The nanobody covers a surface of dihydroneopterin aldolase from Azospirillaceae made up of a strand near the N-terminus, a neighbouring helix and the loop leading into that helix. Every structure here is modelled, and every effect comes from comparing predicted interfaces rather than from measurement.

Target: MNDQNLRILIKQVAVDLPLGVPPAATPCLFSLTLETDITGPFLGDTDDLHITIDYSRIVRHILQVLPGQGPFADAATVAEAVLVYVTAFDERITGQHLWMQAGHLELERNWRRGT

Starting nanobody: QVQLQESGGGLVMTGGSLRLSCAVSGRLSSDNPMAWFRQAPGKEREFVSGMIRGDLIEYSADSVKDRFTISRDKTKNTVYLQMNSLKPEDTAVYYCAAAATGTDLLAVYPELYDYWGQGTQVTVSS

Numbering is sequential along each chain, not an antibody scheme. Mutations are always in the nanobody, and the aldolase's residues are labelled as the target's.

At the start, CDR2 and the adjoining framework run alongside the target strand: the backbones of nanobody Leu56, Glu58, Ser60 and Asp62 pair with target Lys11, Leu9, Arg7 and Asn5, respectively. CDR3 lies over the loop and helix. Each mutant is compared with the parent sequence, the best design so far.

## Mutant 1

D55E/L105P/L106G/L112M mostly alters CDR3, where Leu105 rests on target Thr52 and Asp54, and Leu106 on target Ile8 and Tyr55. Asp55 grazes target Lys11, and Leu112 has no lasting contact. The mutant ranks far lower, with no reliable placement. Proline beside glycine probably reshapes the loop while removing two hydrophobic side chains.

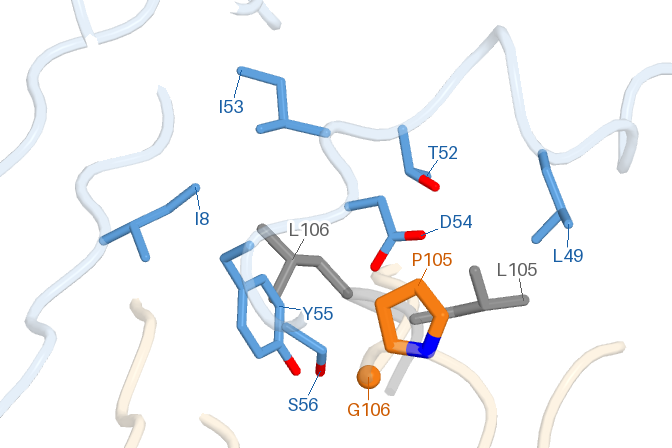
L105P/L106G near target Ile8, Thr52, Asp54 and Tyr55, with old side chains gray, new ones orange and target residues blue. In every panel, a dashed line is a polar contact in that particular model; the description keeps to bonds found in a majority of the models.

## Mutant 2

E58D/V108L changes Glu58, which forms a salt bridge with target Lys11, and Val108, which touches target Leu6. The pair is predicted to impair binding, and the docking becomes uncertain. Both changes are conservative, so side-chain length may matter at one or both sites.

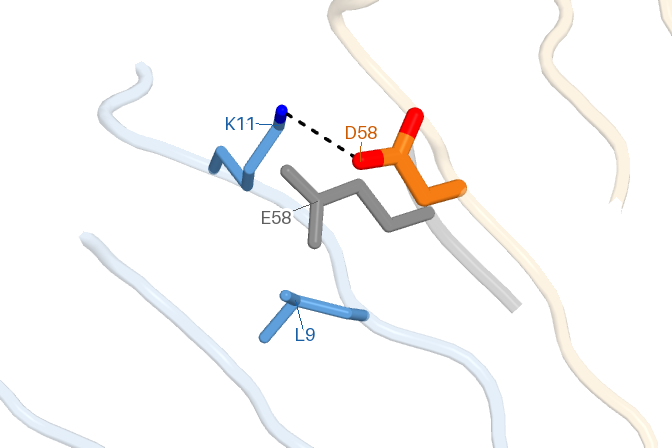
E58D beside target Leu9 and Lys11.

## Mutant 3

D55E/D104Y/V108P replaces Asp104, which hydrogen-bonds to target Ser56 and pairs with target Arg60, along with Asp55 near target Lys11 and Val108 on target Leu6. It is far inferior by the score, and no dependable complex emerges. Tyrosine cannot keep the salt bridge, and proline may distort CDR3.

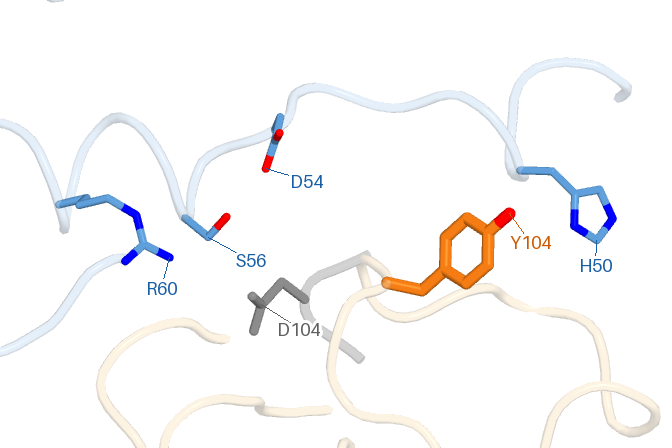
D104Y with target His50, Asp54, Ser56 and Arg60.

## Mutant 4

Y59V/L105R replaces CDR2 Tyr59, which lies on target Ile8, and CDR3 Leu105, which lies on target Thr52 and Asp54. This mutant ranks much higher and becomes the parent sequence.

Nanobody Val59 contacts target Leu6, Ile8 and Tyr55, and nanobody Ile52 and Ile57 now also reach that tyrosine. The smaller side chain seems to let CDR2 settle into the hydrophobic patch. Arg105 supplies a salt bridge to target Asp54, which leucine could not, and touches target Leu49. Either mutation could account for the gain.

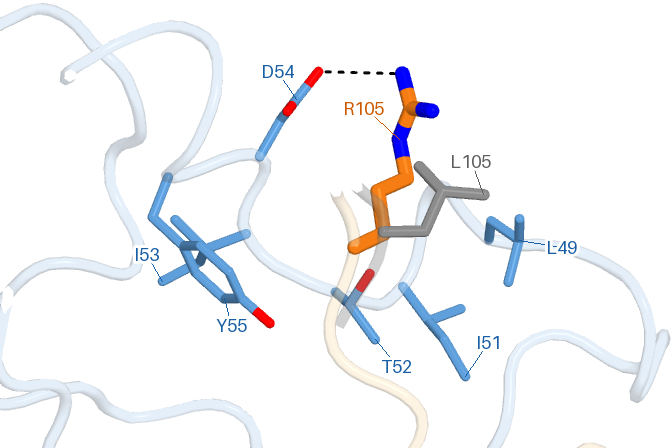
L105R with target Leu49, Thr52, Asp54 and Tyr55.

## Mutant 5

R53K/L56R changes Arg53, which only brushes target Ser56, and Leu56, which sits against target Lys11 and Val59. The result ranks worse. Arg56 keeps the backbone pairing but loses the packing, plausibly because a positive charge suits neither a valine nor a lysine neighbour. Lys53 makes little contact.

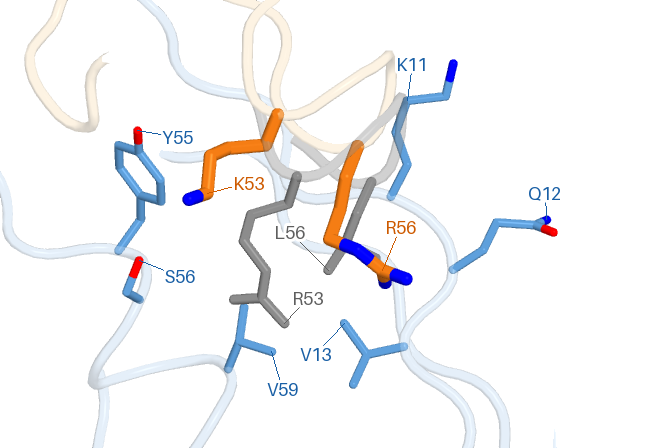
L56R/R53K near target Lys11, Tyr55, Ser56 and Val59.

## Mutant 6

E58T/V59Y substitutes the glutamate paired with target Lys11 and the valine on target Leu6, Ile8 and Tyr55. This is predicted to destabilize the complex. Thr58 keeps its backbone bond but has no salt bridge. Tyr59 touches only target Ile8, and nanobody Ile52 and Ile57 leave target Tyr55, as though the ring props CDR2 away.

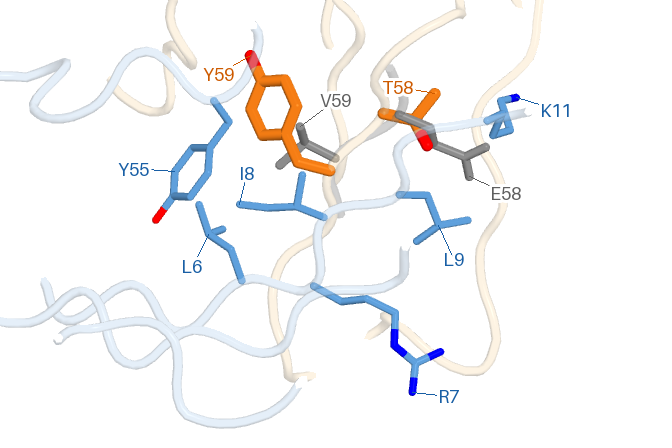
E58T/V59Y with target Leu6, Ile8, Leu9, Lys11 and Tyr55.

## Mutant 7

In I57L/L112Y, the original isoleucine contacts target Tyr55, while Leu112 skims target Thr46 and Leu49. The mutant ranks lower. Leu57 actually adds target Ile10, and Tyr112 finds no partner. Elsewhere, nanobody Asp55 loses its hydrogen bond to target Lys11 and Arg105 loses packing, which may outweigh the addition.

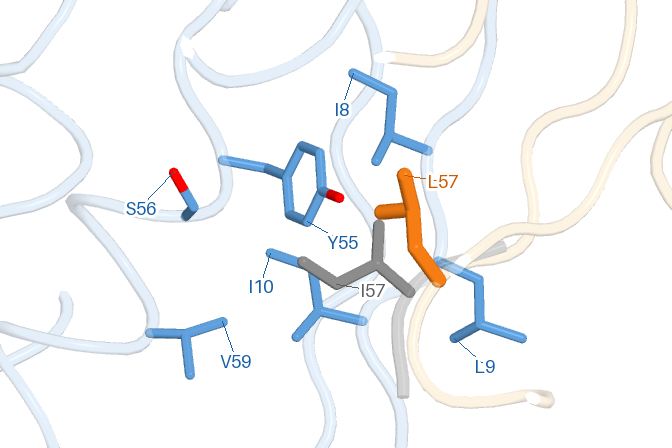
I57L among target Ile8, Ile10, Tyr55 and Val59.

## Mutant 8

L56D/V59T/R105M affects Leu56 on target Lys11 and Val59, the valine on target Leu6 and Ile8, and the arginine paired with target Asp54. Predicted binding is severely impaired, and the nanobody has no convincing position. The likely trouble is making two hydrophobic contacts polar while also removing a salt bridge.

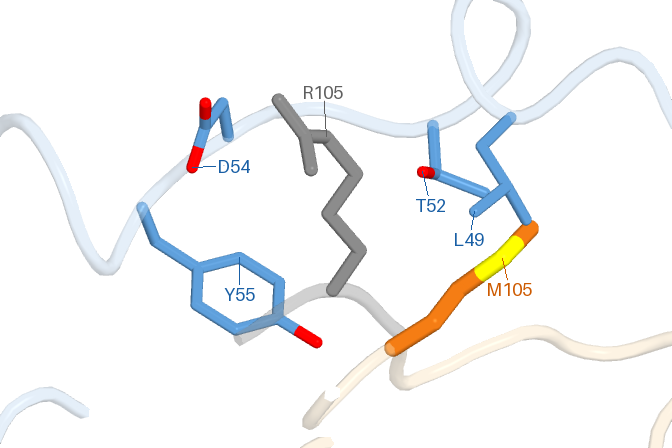
R105M, laid onto the parent's pose, near target Leu49, Thr52, Asp54 and Tyr55.

## Mutant 9

L56V/D104Y/L106V changes Leu56 on target Val59, Asp104 at target Ser56 and Arg60, and Leu106, hydrogen-bonded through backbone to target Tyr55. It ranks far worse. Val56 keeps only the strand pairing, apparently too short to pack, and Tyr104 gives up the aspartate's polar bonds. Val106 touches target Thr52 and Tyr55, seemingly too little to compensate.

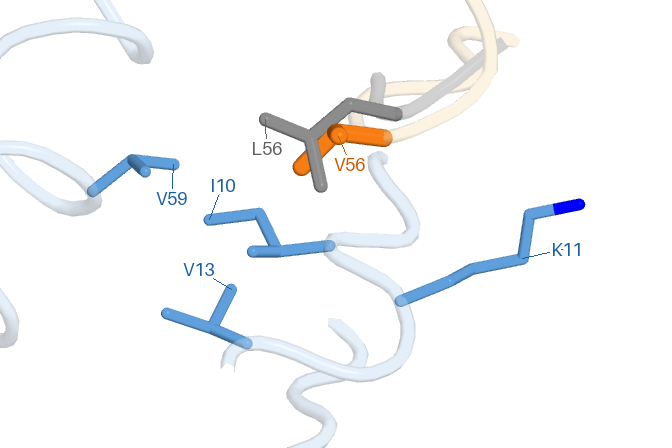
L56V with target Ile10, Lys11, Val13 and Val59.

## Mutant 10

N32A/L56M/V59Y/R105L combines a change at non-contacting CDR1 Asn32 with changes to the residues on target Val59, Ile8 and Asp54, respectively. By the score it is greatly inferior. Met56 still reaches target Val59, but the salt bridge at 105 is gone and CDR2 again withdraws from target Tyr55. Undoing both mutations of mutant 4 is the likeliest cause.

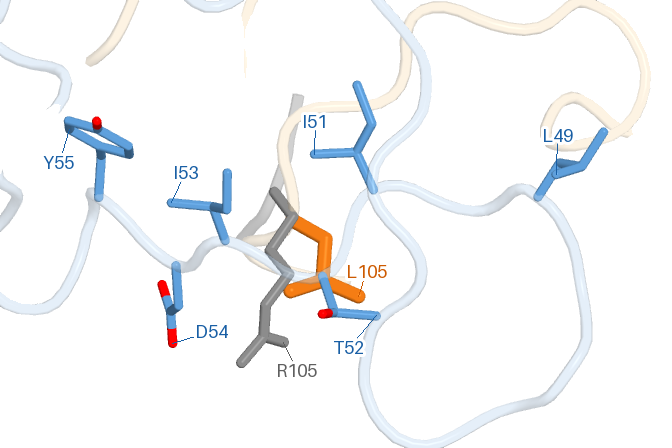
R105L with target Leu49, Thr52, Asp54 and Tyr55.

## Mutant 11

L56M/V59Y/G102P/L112E again alters the residues on target Val59 and Ile8, together with Gly102 and Leu112, which make little or no contact. The combination ranks lower. Pro102 and Glu112 do not engage the target. Tyr59 brings the same loss of packing on target Tyr55, a recurrence that points to the bulky ring.

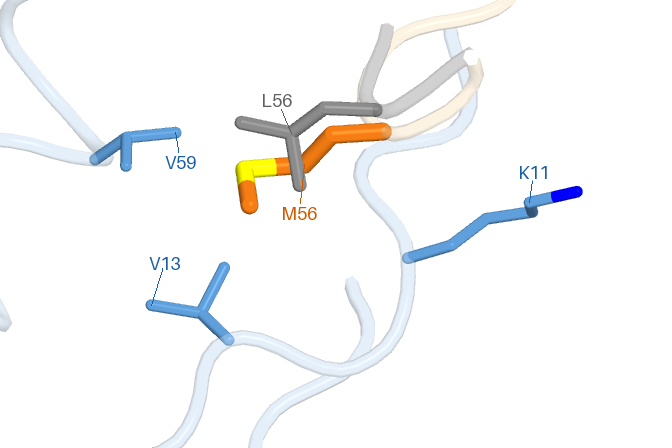
L56M beside target Lys11, Val13 and Val59.

## Mutant 12

I52Q/L56M/L112H replaces Ile52 on target Tyr55, Leu56 on target Lys11 and Val59, and Leu112 at the edge near target Leu49. It is predicted to improve binding and is carried forward as the parent sequence.

Met56 holds the strand pairing and the contact with target Val59, while Gln52 and His112 touch only lightly. The gain may be indirect: nanobody Thr103 and Asp104 make new backbone hydrogen bonds at target Tyr55 and Ser56, although Asp104 loses its salt bridge.

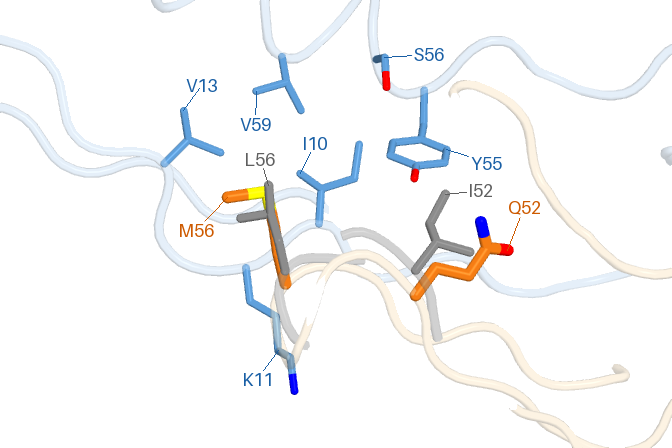
L56M/I52Q near target Lys11, Val13, Tyr55 and Val59.

## Mutant 13

Q52M/D55Q/E58D/R105M changes Gln52 beside target Tyr55, Asp55 and Glu58 at target Lys11, and Arg105 at target Thr52 and Asp54. This one ranks worse. Gln55 and Asp58 preserve their bonds, including the salt bridge, and Met52 packs against target Tyr55. The clearest loss is at 105, where methionine lies along the target loop without arginine's polar bonds.

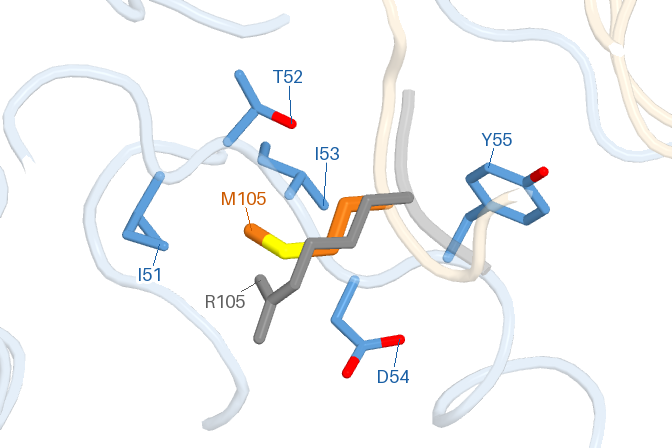
R105M against target Ile51, Thr52 and Asp54.

## Mutant 14

Q52W/M56V/E58P alters Gln52 near target Tyr55 and the two residues whose backbones pair with target Lys11 and Leu9. The predicted destabilization is large, and no trustworthy pose remains. Proline has no amide hydrogen and probably disrupts the strand pairing, though the bulky tryptophan and short valine may contribute.

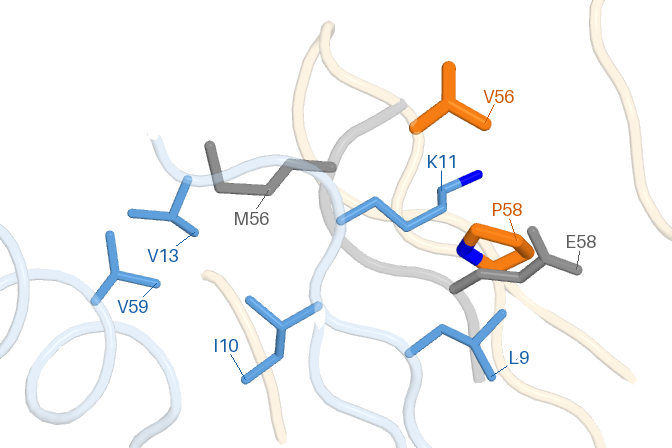
M56V/E58P, laid onto the parent's pose, beside target Leu9, Lys11 and Val59.

## Mutant 15

M56F/Y109L exchanges Met56, on target Val59, and Tyr109, on target Met1, His50 and Thr52. The mutant is inferior by the score. Phe56 loses the valine contact, perhaps because a rigid ring fits less easily than a flexible chain. Leu109 scarcely reaches the target, and CDR3 loses backbone bonds to target Tyr55 and Ser56.

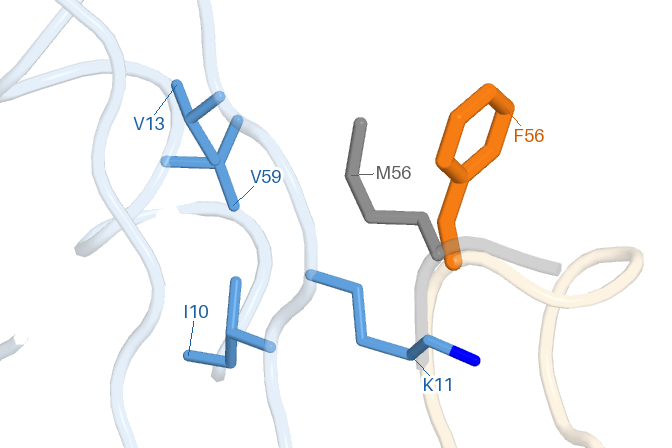
M56F with target Ile10, Lys11, Val13 and Val59.

## Mutant 16

D55T/I57Y/V59S/T103S changes Ile57 on target Ile10 and Tyr55, and nanobody Val59 on target Leu6 and Ile8. Asp55 and Thr103 make backbone hydrogen bonds with target Lys11 and Tyr55, respectively. It ranks much lower and cannot be placed reliably. A large ring at 57 and a small polar group at 59 probably spoil the hydrophobic fit.

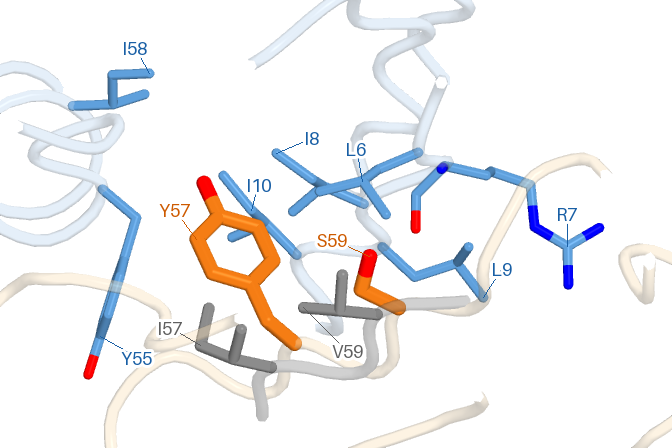
I57Y/V59S, laid onto the parent's pose, near target Leu6, Ile8, Ile10 and Tyr55.

## Mutant 17

D104Q/R105N/Y109S/E111S replaces four CDR3 contacts: Asp104 with target Tyr55 and Ser56, Arg105 with target Asp54, and Tyr109 and Glu111 with target His50. The mutant ranks better and becomes the parent sequence.

The pose shifts, and Gln104, Ser109 and Ser111 no longer hold the target. Asn105 hydrogen-bonds to target Asp54 and Ser56 and packs against target Tyr55, where Leu106 gains a backbone bond. A short neutral amide appears to suit the start of this helix, so the salt bridge is dispensable. With so many contacts lost, however, the gain is only partly explained.

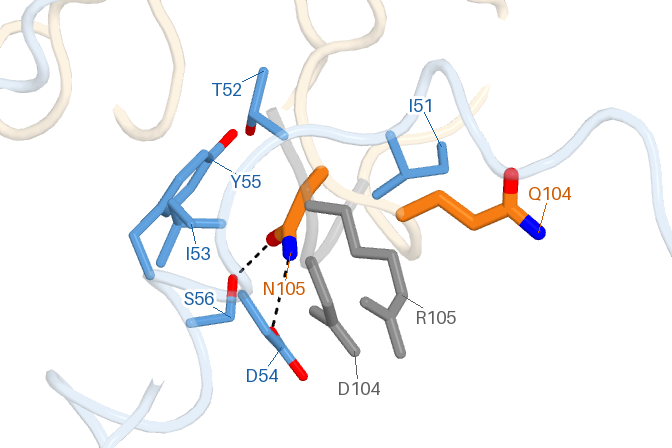
R105N/D104Q with target Asp54, Tyr55 and Ser56.

## Mutant 18

D55Y/N105D/V108A/S109W changes Asp55 at target Lys11, Asn105 at target Asp54 and Ser56, Val108 on target Leu6 and His50, and the non-contacting Ser109. It is predicted to impair binding sharply. Asp105 still forms hydrogen bonds but puts a negative charge beside target Asp54, and nanobody Tyr55 loses the bond to target Lys11. These costs seem to outweigh Trp109's new packing on target Phe42, Gly44, Asp48 and Ile51.

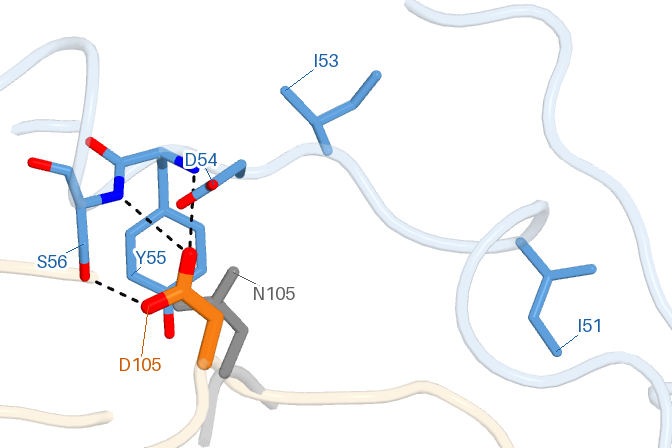
N105D beside target Asp54, Tyr55 and Ser56.

## The final design and the target's preferences

Mutant 17 is the best overall. It ranks far higher than the start, has a confidently predicted interface, and carries I52Q/L56M/Y59V/D104Q/L105N/Y109S/E111S/L112H.

Final nanobody: QVQLQESGGGLVMTGGSLRLSCAVSGRLSSDNPMAWFRQAPGKEREFVSGMQRGDMIEVSADSVKDRFTISRDKTKNTVYLQMNSLKPEDTAVYYCAAAATGTQNLAVSPSHYDYWGQGTQVTVSS

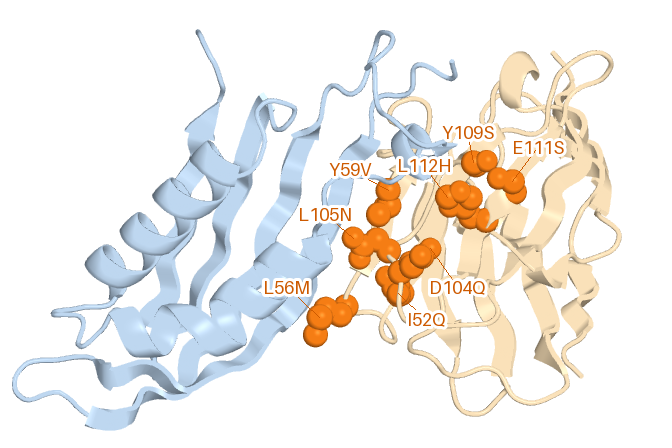
The whole final complex, with the target pale blue, the nanobody pale orange and side chains that differ from the start as orange spheres.

The mutations all came in groups, so preferences at single positions are inferences. The predictions favor intact backbone pairing between nanobody positions 56 to 62 and the target strand. Salt bridges flank it, from Glu58 to target Lys11, Lys65 to target Glu35 and Asp66 to target Arg7.

The hydrophobic surface favors moderately sized aliphatic side chains: methionine or leucine at 56 for target Val59, isoleucine at 57 for target Ile10 and Tyr55, and valine at 59 for target Leu6 and Ile8. In CDR3, Leu106 covers target Tyr55 and Val108 covers target Leu6. Position 105 is best served by a hydrogen-bond donor for target Asp54, either arginine or, in the final pose, asparagine.

The predictions disfavor charge at 56, aromatic rings at 56, 57 or 59, small polar residues at 59, an acid at 105, and proline in the paired strand or the contacting part of CDR3.